The target is the bacterial ribonuclease VapC.

Target sequence: MILLDTSVWINLFKRNTHFMLKEENLPVVVTCPIVIQEVLQGIKDDHTHSKIRTSMTSFPCLDVNIPLERFIQAAALYRLARKKGLTIRSSSDCLIAAIAIHHAVPVMHIDRDFDILSKISALEILKKF

Starting binder sequence: MKKLFSDSELKEFAKSLMSADPESFEAKLKSFAKRKGLSPRTLGKYLFLIIIYYIREHDDDIFDDDDDDDDDDDDFFDR

Co-folded model of the target and the binder:
């Protein structure tokens, strides 16, 4: 299973996308609540929003009810990076990473925060399918 | 892999589906699922492929302004 970060979901809509999502990849794709929120909140048109919402929520969602422990683990990741002199730009990336670590699922991304997080934690990352 | 779909089949269905009003949207999805033998969950995943294919062909402005966040940046000089 592969957790696609928000940056990948958004990139998939671009004509010059870096990612090739094919029929054969559909079974390995998963989401989480933060990624769903971030993708959906960025969509301009209500009709497009409704269709993407229906399709994205058909993929398995990790931590559909996020327990407090995940937020605590996300905070610990942020603090550990800071103690090592590394700057995480987005607190939501720490929460996504904590979810991915807990479920032992790699994150596919195009965001430096995840590169940093993988250096300091058990987070596994992927750059391509 | 290609034996389930051809490119022309996906393009034609995407046009029909993305132009549908809300009431016919669901009916078109169900018809597609029956024709291809898909479960509802699998149908939703295929819907995503159809949407990105349609949007890429017509333009890519569905997301707003988020991107000046090229993210980069200064972290480089901090080291």

All structures and binding outcomes described here are computed predictions, and none has been measured.

The first mutant, G44H/F48L/R56I, is expected to bind about as well as the starting design, which remains the incumbent. All three positions lie in the binder's third helix. F48 rests against the target's W9, L12, F13, L21, S55 and F59, and leucine keeps most of this largely hydrophobic patch. H44 reaches the target's T54, while I56 gives up the arginine's hydrogen bonds and only grazes the target's R15. Position 48 apparently need not be aromatic, although gains and losses may cancel here.

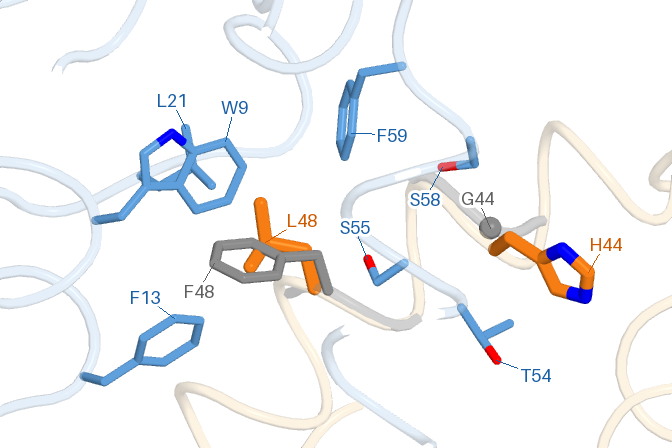
F48L and G44H near the target's W9, F13, T54 and F59, with old side chains gray, new ones orange and target residues blue. In every panel, a dashed line is a polar contact in that particular model; the text follows the consensus of the predictions, so the two can differ.

With D68F/D71E in place, predicted binding stays level. Both positions belong to the binder's acidic C-terminal loop, and neither aspartate has a steady partner. F68 finds the target's I10 and G42, whereas E71 stays unengaged. The added contact brings no evident benefit, perhaps because ordering a flexible loop has its own cost.

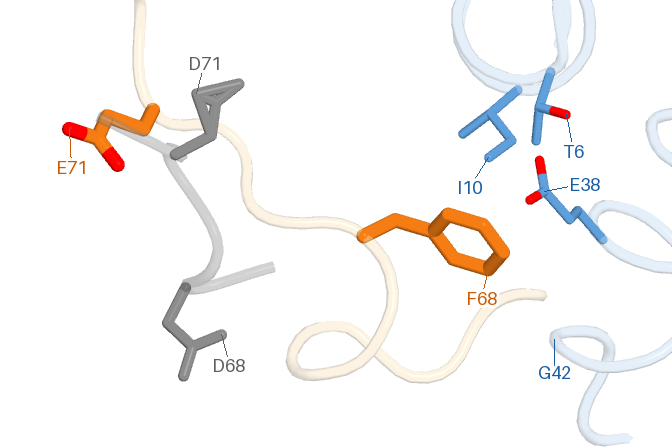
D68F and D71E, with the old binder overlaid on the new pose and the target's I10 and G42 shown.

The F25Y/I62Y mutant is predicted to bind less strongly than the incumbent. In the second helix, Y25 lies against the target's K51 just as phenylalanine does. In the loop after the third helix, Y62 keeps the isoleucine's contact with the target's T48 and its backbone hydrogen bond to the target's K44, but loses the target's F13. The binder's neighboring F63 also slips off the target's V39 and G42. A poor fit at 62 is the likelier cause, though it is not tested alone.

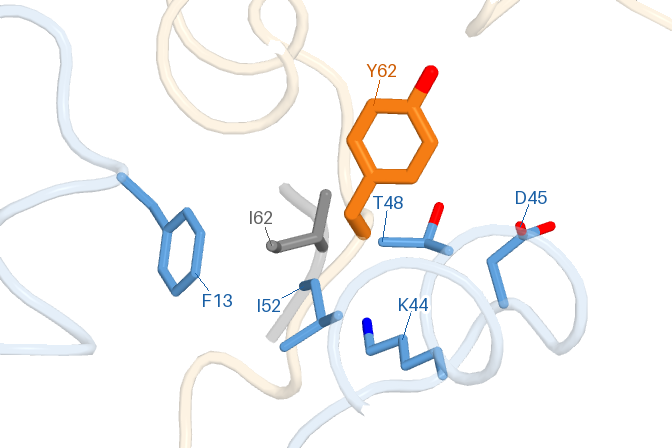
I62Y beside the target's F13, K44 and T48.

Here F48S/I62K is examined. Predicted binding is diminished by it. Serine hydrogen-bonds to the target's S55 but abandons the hydrophobic patch that F48 covers. K62 holds none of the isoleucine's contacts, and the binder shifts its pose. Both mutations take a nonpolar side chain away from the target's F13, and the polar contact seems to be poor compensation.

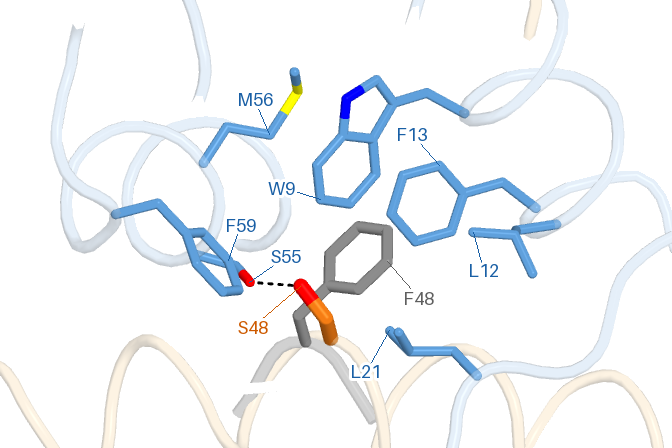
F48S facing the target's W9, F13, L21, S55 and F59.

The model suggests that D68F/F76L leaves binding essentially unchanged. F68 again settles on the target's I10 and G42. Further along the loop, L76 brushes the target's R89, where phenylalanine has no steady contact. This repeat suggests that a ring at 68 adds little.

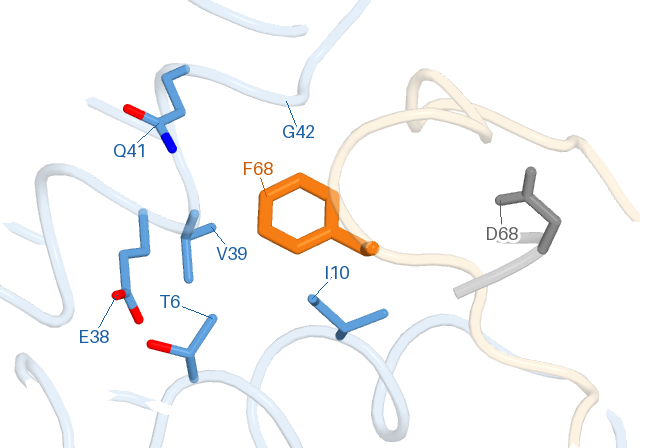
D68F near the target's I10 and G42, with the old binder overlaid on the new pose.

With I51L/R56Y/D59Y in place, computed binding falls. In the third helix, L51 touches the target's K51 and I52 as isoleucine does. Y56 leans on the target's R15 without the arginine's hydrogen bonds, and loop position 59 trades a glancing contact with that residue for one with the target's F13. The pose shifts, and the binder's I62 loses the target's F13. Since I56 lacks the same hydrogen bonds in a mutant that holds level, crowding by the new rings or the altered shape at 51 seems a better explanation.

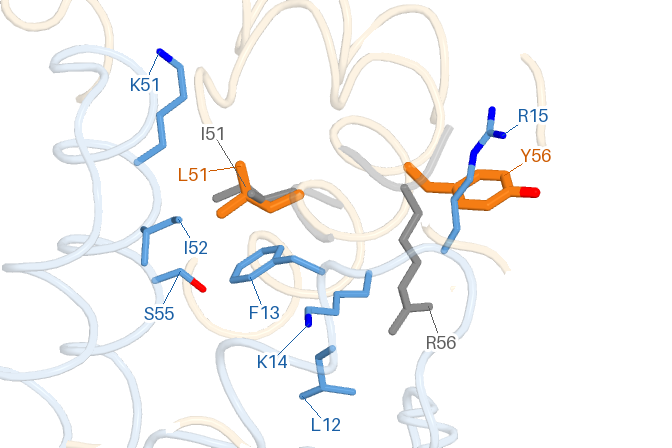
R56Y and I51L among the target's K14, R15, K51 and I52.

The L49M/D64Y mutant is expected to bind as strongly as the incumbent. M49, in the third helix, reproduces the leucine's contacts with the target's L21, K22, E23 and L26, as suits a nonpolar side chain of similar size. In the loop, Y64 keeps the backbone hydrogen bond to the target's G42 and spreads onto the target's I43, to no clear advantage.

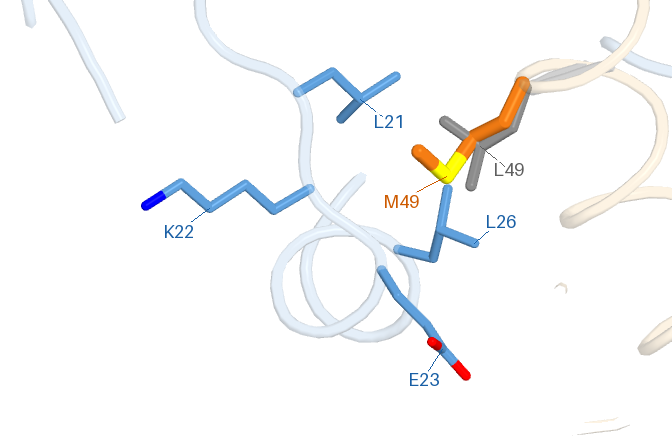
L49M against the target's L21, K22, E23 and L26.

Here F5L/L49N is examined. Predicted binding is greatly diminished, and the model cannot place the binder with confidence, so there are no new contacts to interpret. In the incumbent, F5 of the N-terminal loop only skims the target's E23, whereas L49 is well engaged. A polar amide between the target's L21 and L26 is the natural suspect, but F5L may contribute.

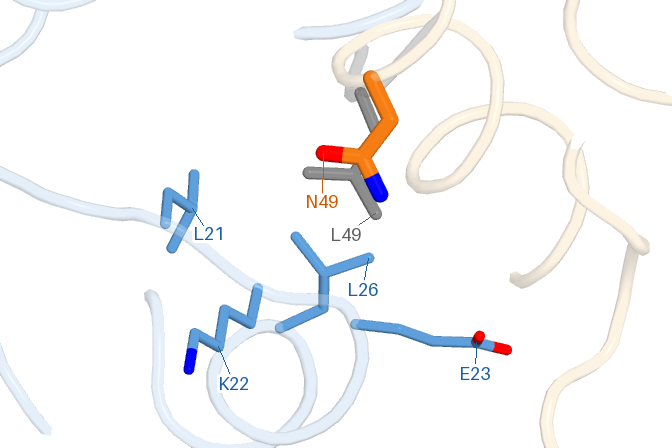
L49N with the target's L21, K22, E23 and L26.

The prediction is that G44K/F48M/D71E strengthens binding, and this mutant becomes the incumbent. The binder's K44 lays its long side chain against the target's T54 and S58, which glycine cannot do. M48 keeps the target's W9, F13, S55 and F59 and adds M56, while the binder's I52 takes up the target's L12 and L21, which the ring has vacated. Flexible methionine may let the helix seat more closely. E71 still has no partner, so the helix mutations probably account for the gain, in unknown shares.

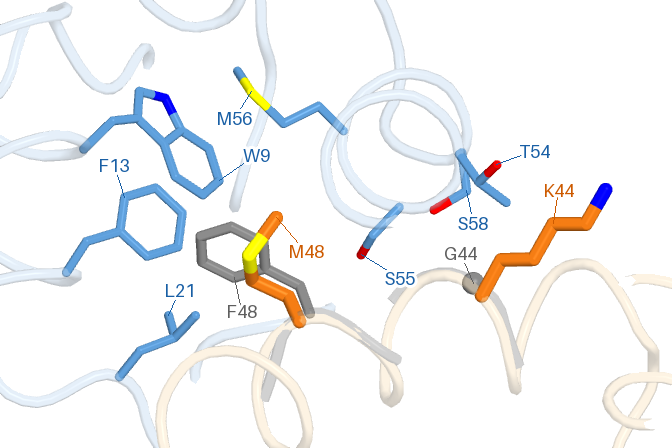
F48M and G44K beside the target's W9, F13, T54, M56 and S58.

With K45L/F76A in place, predicted binding stays about where it is. In the third helix, L45 preserves the lysine's packing against the target's S58 and F59, though the backbone hydrogen bond to that serine lapses. The lysine's hydrocarbon stem therefore seems to matter more than its charge. Position 76 makes no steady contact before or after.

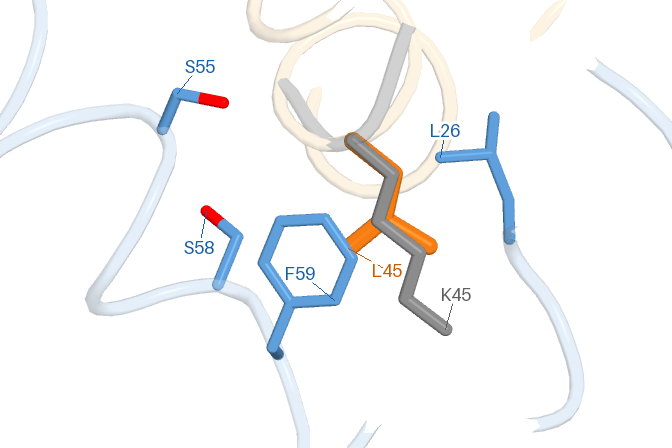
K45L next to the target's S58 and F59.

The M1K/L4I mutant is predicted to bind more strongly, and it replaces the incumbent. Position 1 has no steady partner as either residue. I4 keeps the backbone hydrogen bond to the target's E23 and adds packing against it, while the binder's R41 newly engages the target's S58. The branched side chain may steady the N-terminal loop, and the lysine may suit the nearby acidic surface, but these modest changes explain the gain only in part.

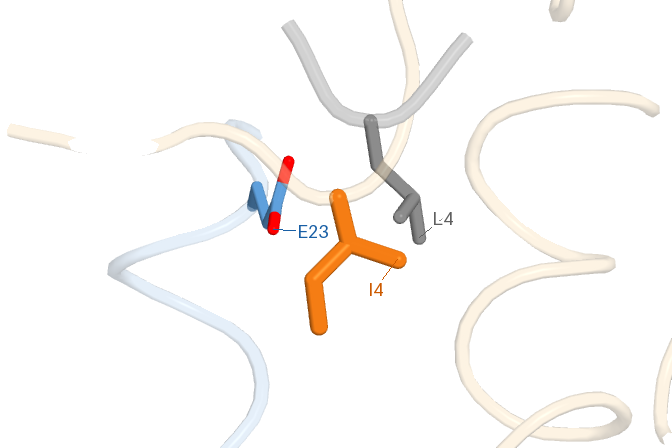
L4I beside the target's E23.

Here I4P/K44R/F63I is examined. Computed binding is sharply diminished by it. Proline, which has no amide hydrogen, loses the backbone bond to the target's E23 and most of the contact there. R44 makes the same contacts as the lysine. In the loop, F63 spans the target's I10, F13, V39, G42 and I43, but the smaller isoleucine reaches only the first two. Weakening two separate anchors plausibly explains the size of the fall.

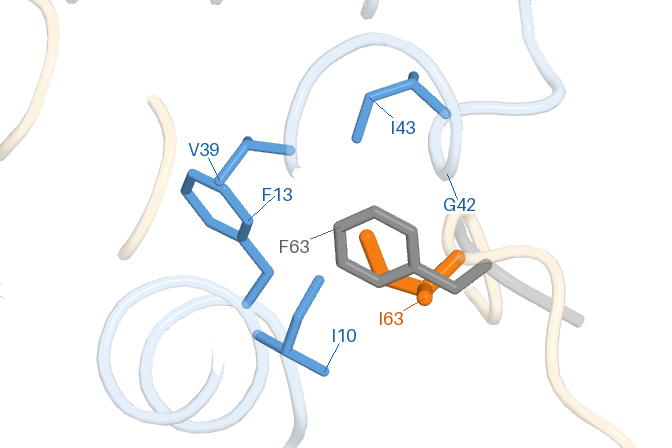
F63I facing the target's I10, F13, V39, G42 and I43.

The model indicates that M48G/D59T/F76Y weakens binding severely. Glycine offers only backbone hydrogen bonds to the target's S55 and S58, leaving the patch around W9, F13 and F59 unfilled, and it is also a poor helix former. The pose shifts. T59, like the aspartate, is marginal to the interface, and Y76 has no steady partner. Together with the serine mutant, this points to a need for nonpolar bulk at 48.

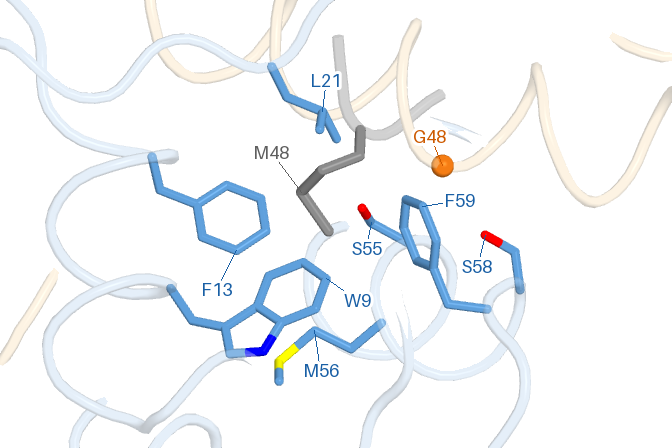
M48G opposite the target's W9, F13, M56 and F59.

With D65L/F76Y in place, predicted binding holds level. L65 loses the aspartate's faint contact with the target's K44, and Y76 again stays clear of the target. These loop positions appear permissive, which also makes F76Y an unlikely cause of the preceding loss.

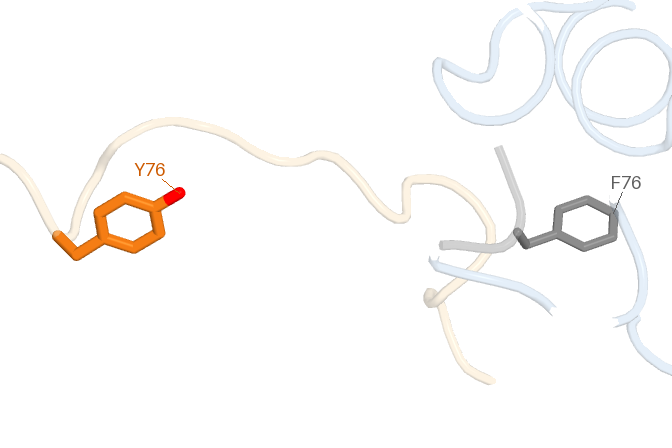
F76Y, with the old binder overlaid on the new pose and no target residue close enough to show.

The L17D/F77L mutant is expected to bind less strongly. L17, in the first helix, lightly touches the target's K51, and aspartate does not. Loop position 77 is unengaged either way. The contacts do not explain the loss, although aspartate could unsettle the helix or its packing within the binder.

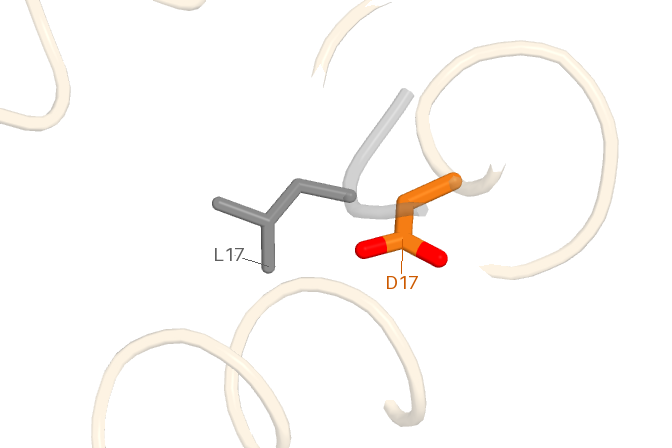
L17D, with the old binder overlaid on the new pose and no target residue within drawing range.

Here L10Y/R56L is examined. Predicted binding is enhanced by it, and both mutations pass into a new incumbent. From the first helix, Y10 hydrogen-bonds to the target's E23, where leucine has no steady contact. The backbone of the binder's F5 now bonds to the same glutamate. L56 exchanges the arginine's hydrogen bonds to the backbone of the target's L12, K14 and F19 for packing against K14. Those bonds look dispensable, and leucine may sit more comfortably by the target's basic K14 and R15, but neither mutation can be credited alone.

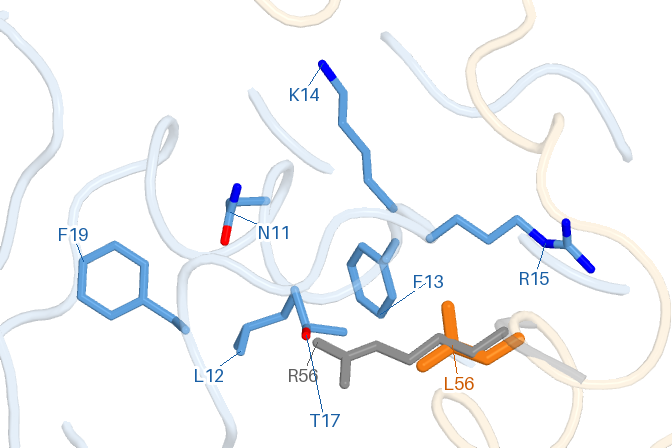
R56L near the target's L12, K14, R15 and F19.

The expectation is that K44R/L49N weakens binding. R44 again matches the lysine's contacts with the target's T54 and S55. N49 hydrogen-bonds to the backbone of the target's L21 but forfeits the leucine's packing on L21, K22, E23 and L26. Both mutants carrying N49 lose ground while the one with M49 holds level, which suggests that this site needs a nonpolar occupant.

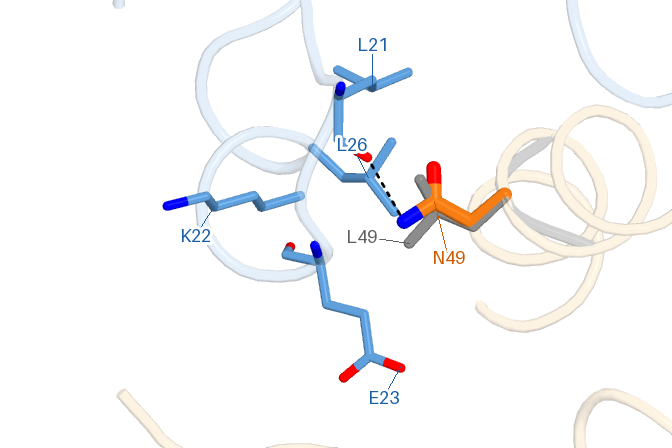
L49N beside the target's L21, K22, E23 and L26.

With F5L/K45Q/I62A in place, modelled binding falls. L5 loses the backbone bond to the target's E23, and the binder's K3 and Y10 also let go of it. Q45 retains the lysine's contacts with the target's S58 and F59 and adds a hydrogen bond to the serine's backbone. A62 keeps its links to the target's K44 and T48 but is too short to reach F13. Either loop could be responsible.

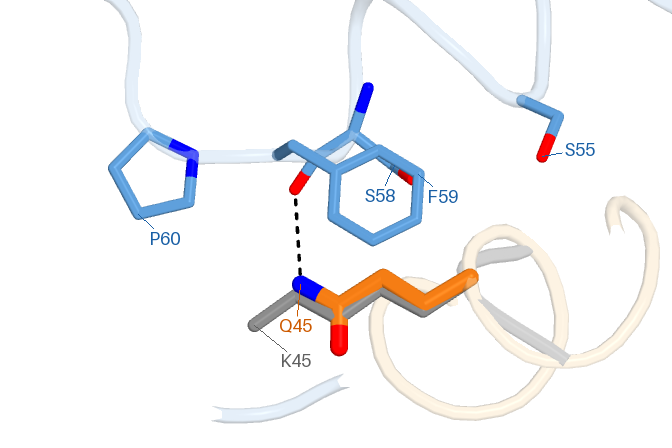
K45Q near the target's S58, F59 and P60.

The K45Q/I62A mutant is also predicted to bind less strongly than the incumbent, so the loss does not require F5L. Q45 once more keeps and extends the lysine's contacts, and A62 once more leaves the target's F13. Tyrosine, lysine and alanine at 62 all lose that contact and all appear in mutants predicted to be weaker, which implicates this position without clearing K45Q.

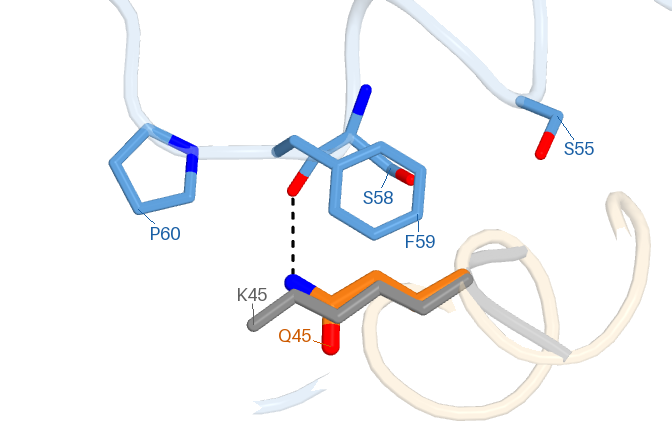
K45Q alongside the target's S55, S58 and F59.

The best design overall is thus the standing incumbent, M1K/L4I/L10Y/G44K/F48M/R56L/D71E. It is predicted to bind far better than the starting design, with a confidently modelled interface.

Final binder sequence: KKKIFSDSEYKEFAKSLMSADPESFEAKLKSFAKRKGLSPRTLKKYLMLIIIYYILEHDDDIFDDDDDDDEDDDDFFDR

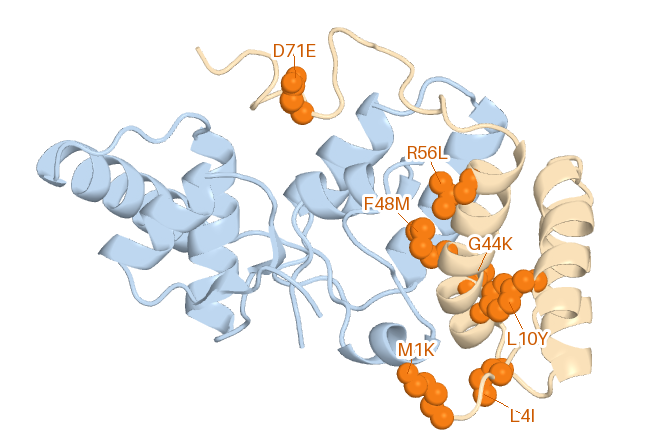
The final complex, with the target pale blue, the binder pale orange and the side chains that differ from the start as orange spheres.

The predictions favor a binder whose third helix lays nonpolar side chains across the target's W9, F13, L21, L26 and F59. Binder position 48 needs hydrophobic bulk, with methionine in the best design and phenylalanine or leucine workable. Position 49 suits leucine or methionine, supported by I51, I52 and I55 along the helix. In the following loop, the favored residues are isoleucine at 62 and phenylalanine at 63, which meet the target's F13 while the backbone of 62 pairs with the target's K44.

At the edges, the predictions favor lysine at binder position 44, a side chain at 45 that can pack on the target's S58 and F59, and leucine at 56. The binder's I4, F5 and Y10 hold the target's E23 through backbone and hydroxyl hydrogen bonds. These preferences all come from combined mutations. On the same evidence, the things to avoid are serine or glycine at 48, asparagine at 49, replacement of I62, a smaller residue at 63, proline at 4 and aspartate at 17. Extra hydrophobic contacts from the acidic loop bring no predicted gain, and a new hydrogen bond does not appear to repay the loss of central nonpolar packing.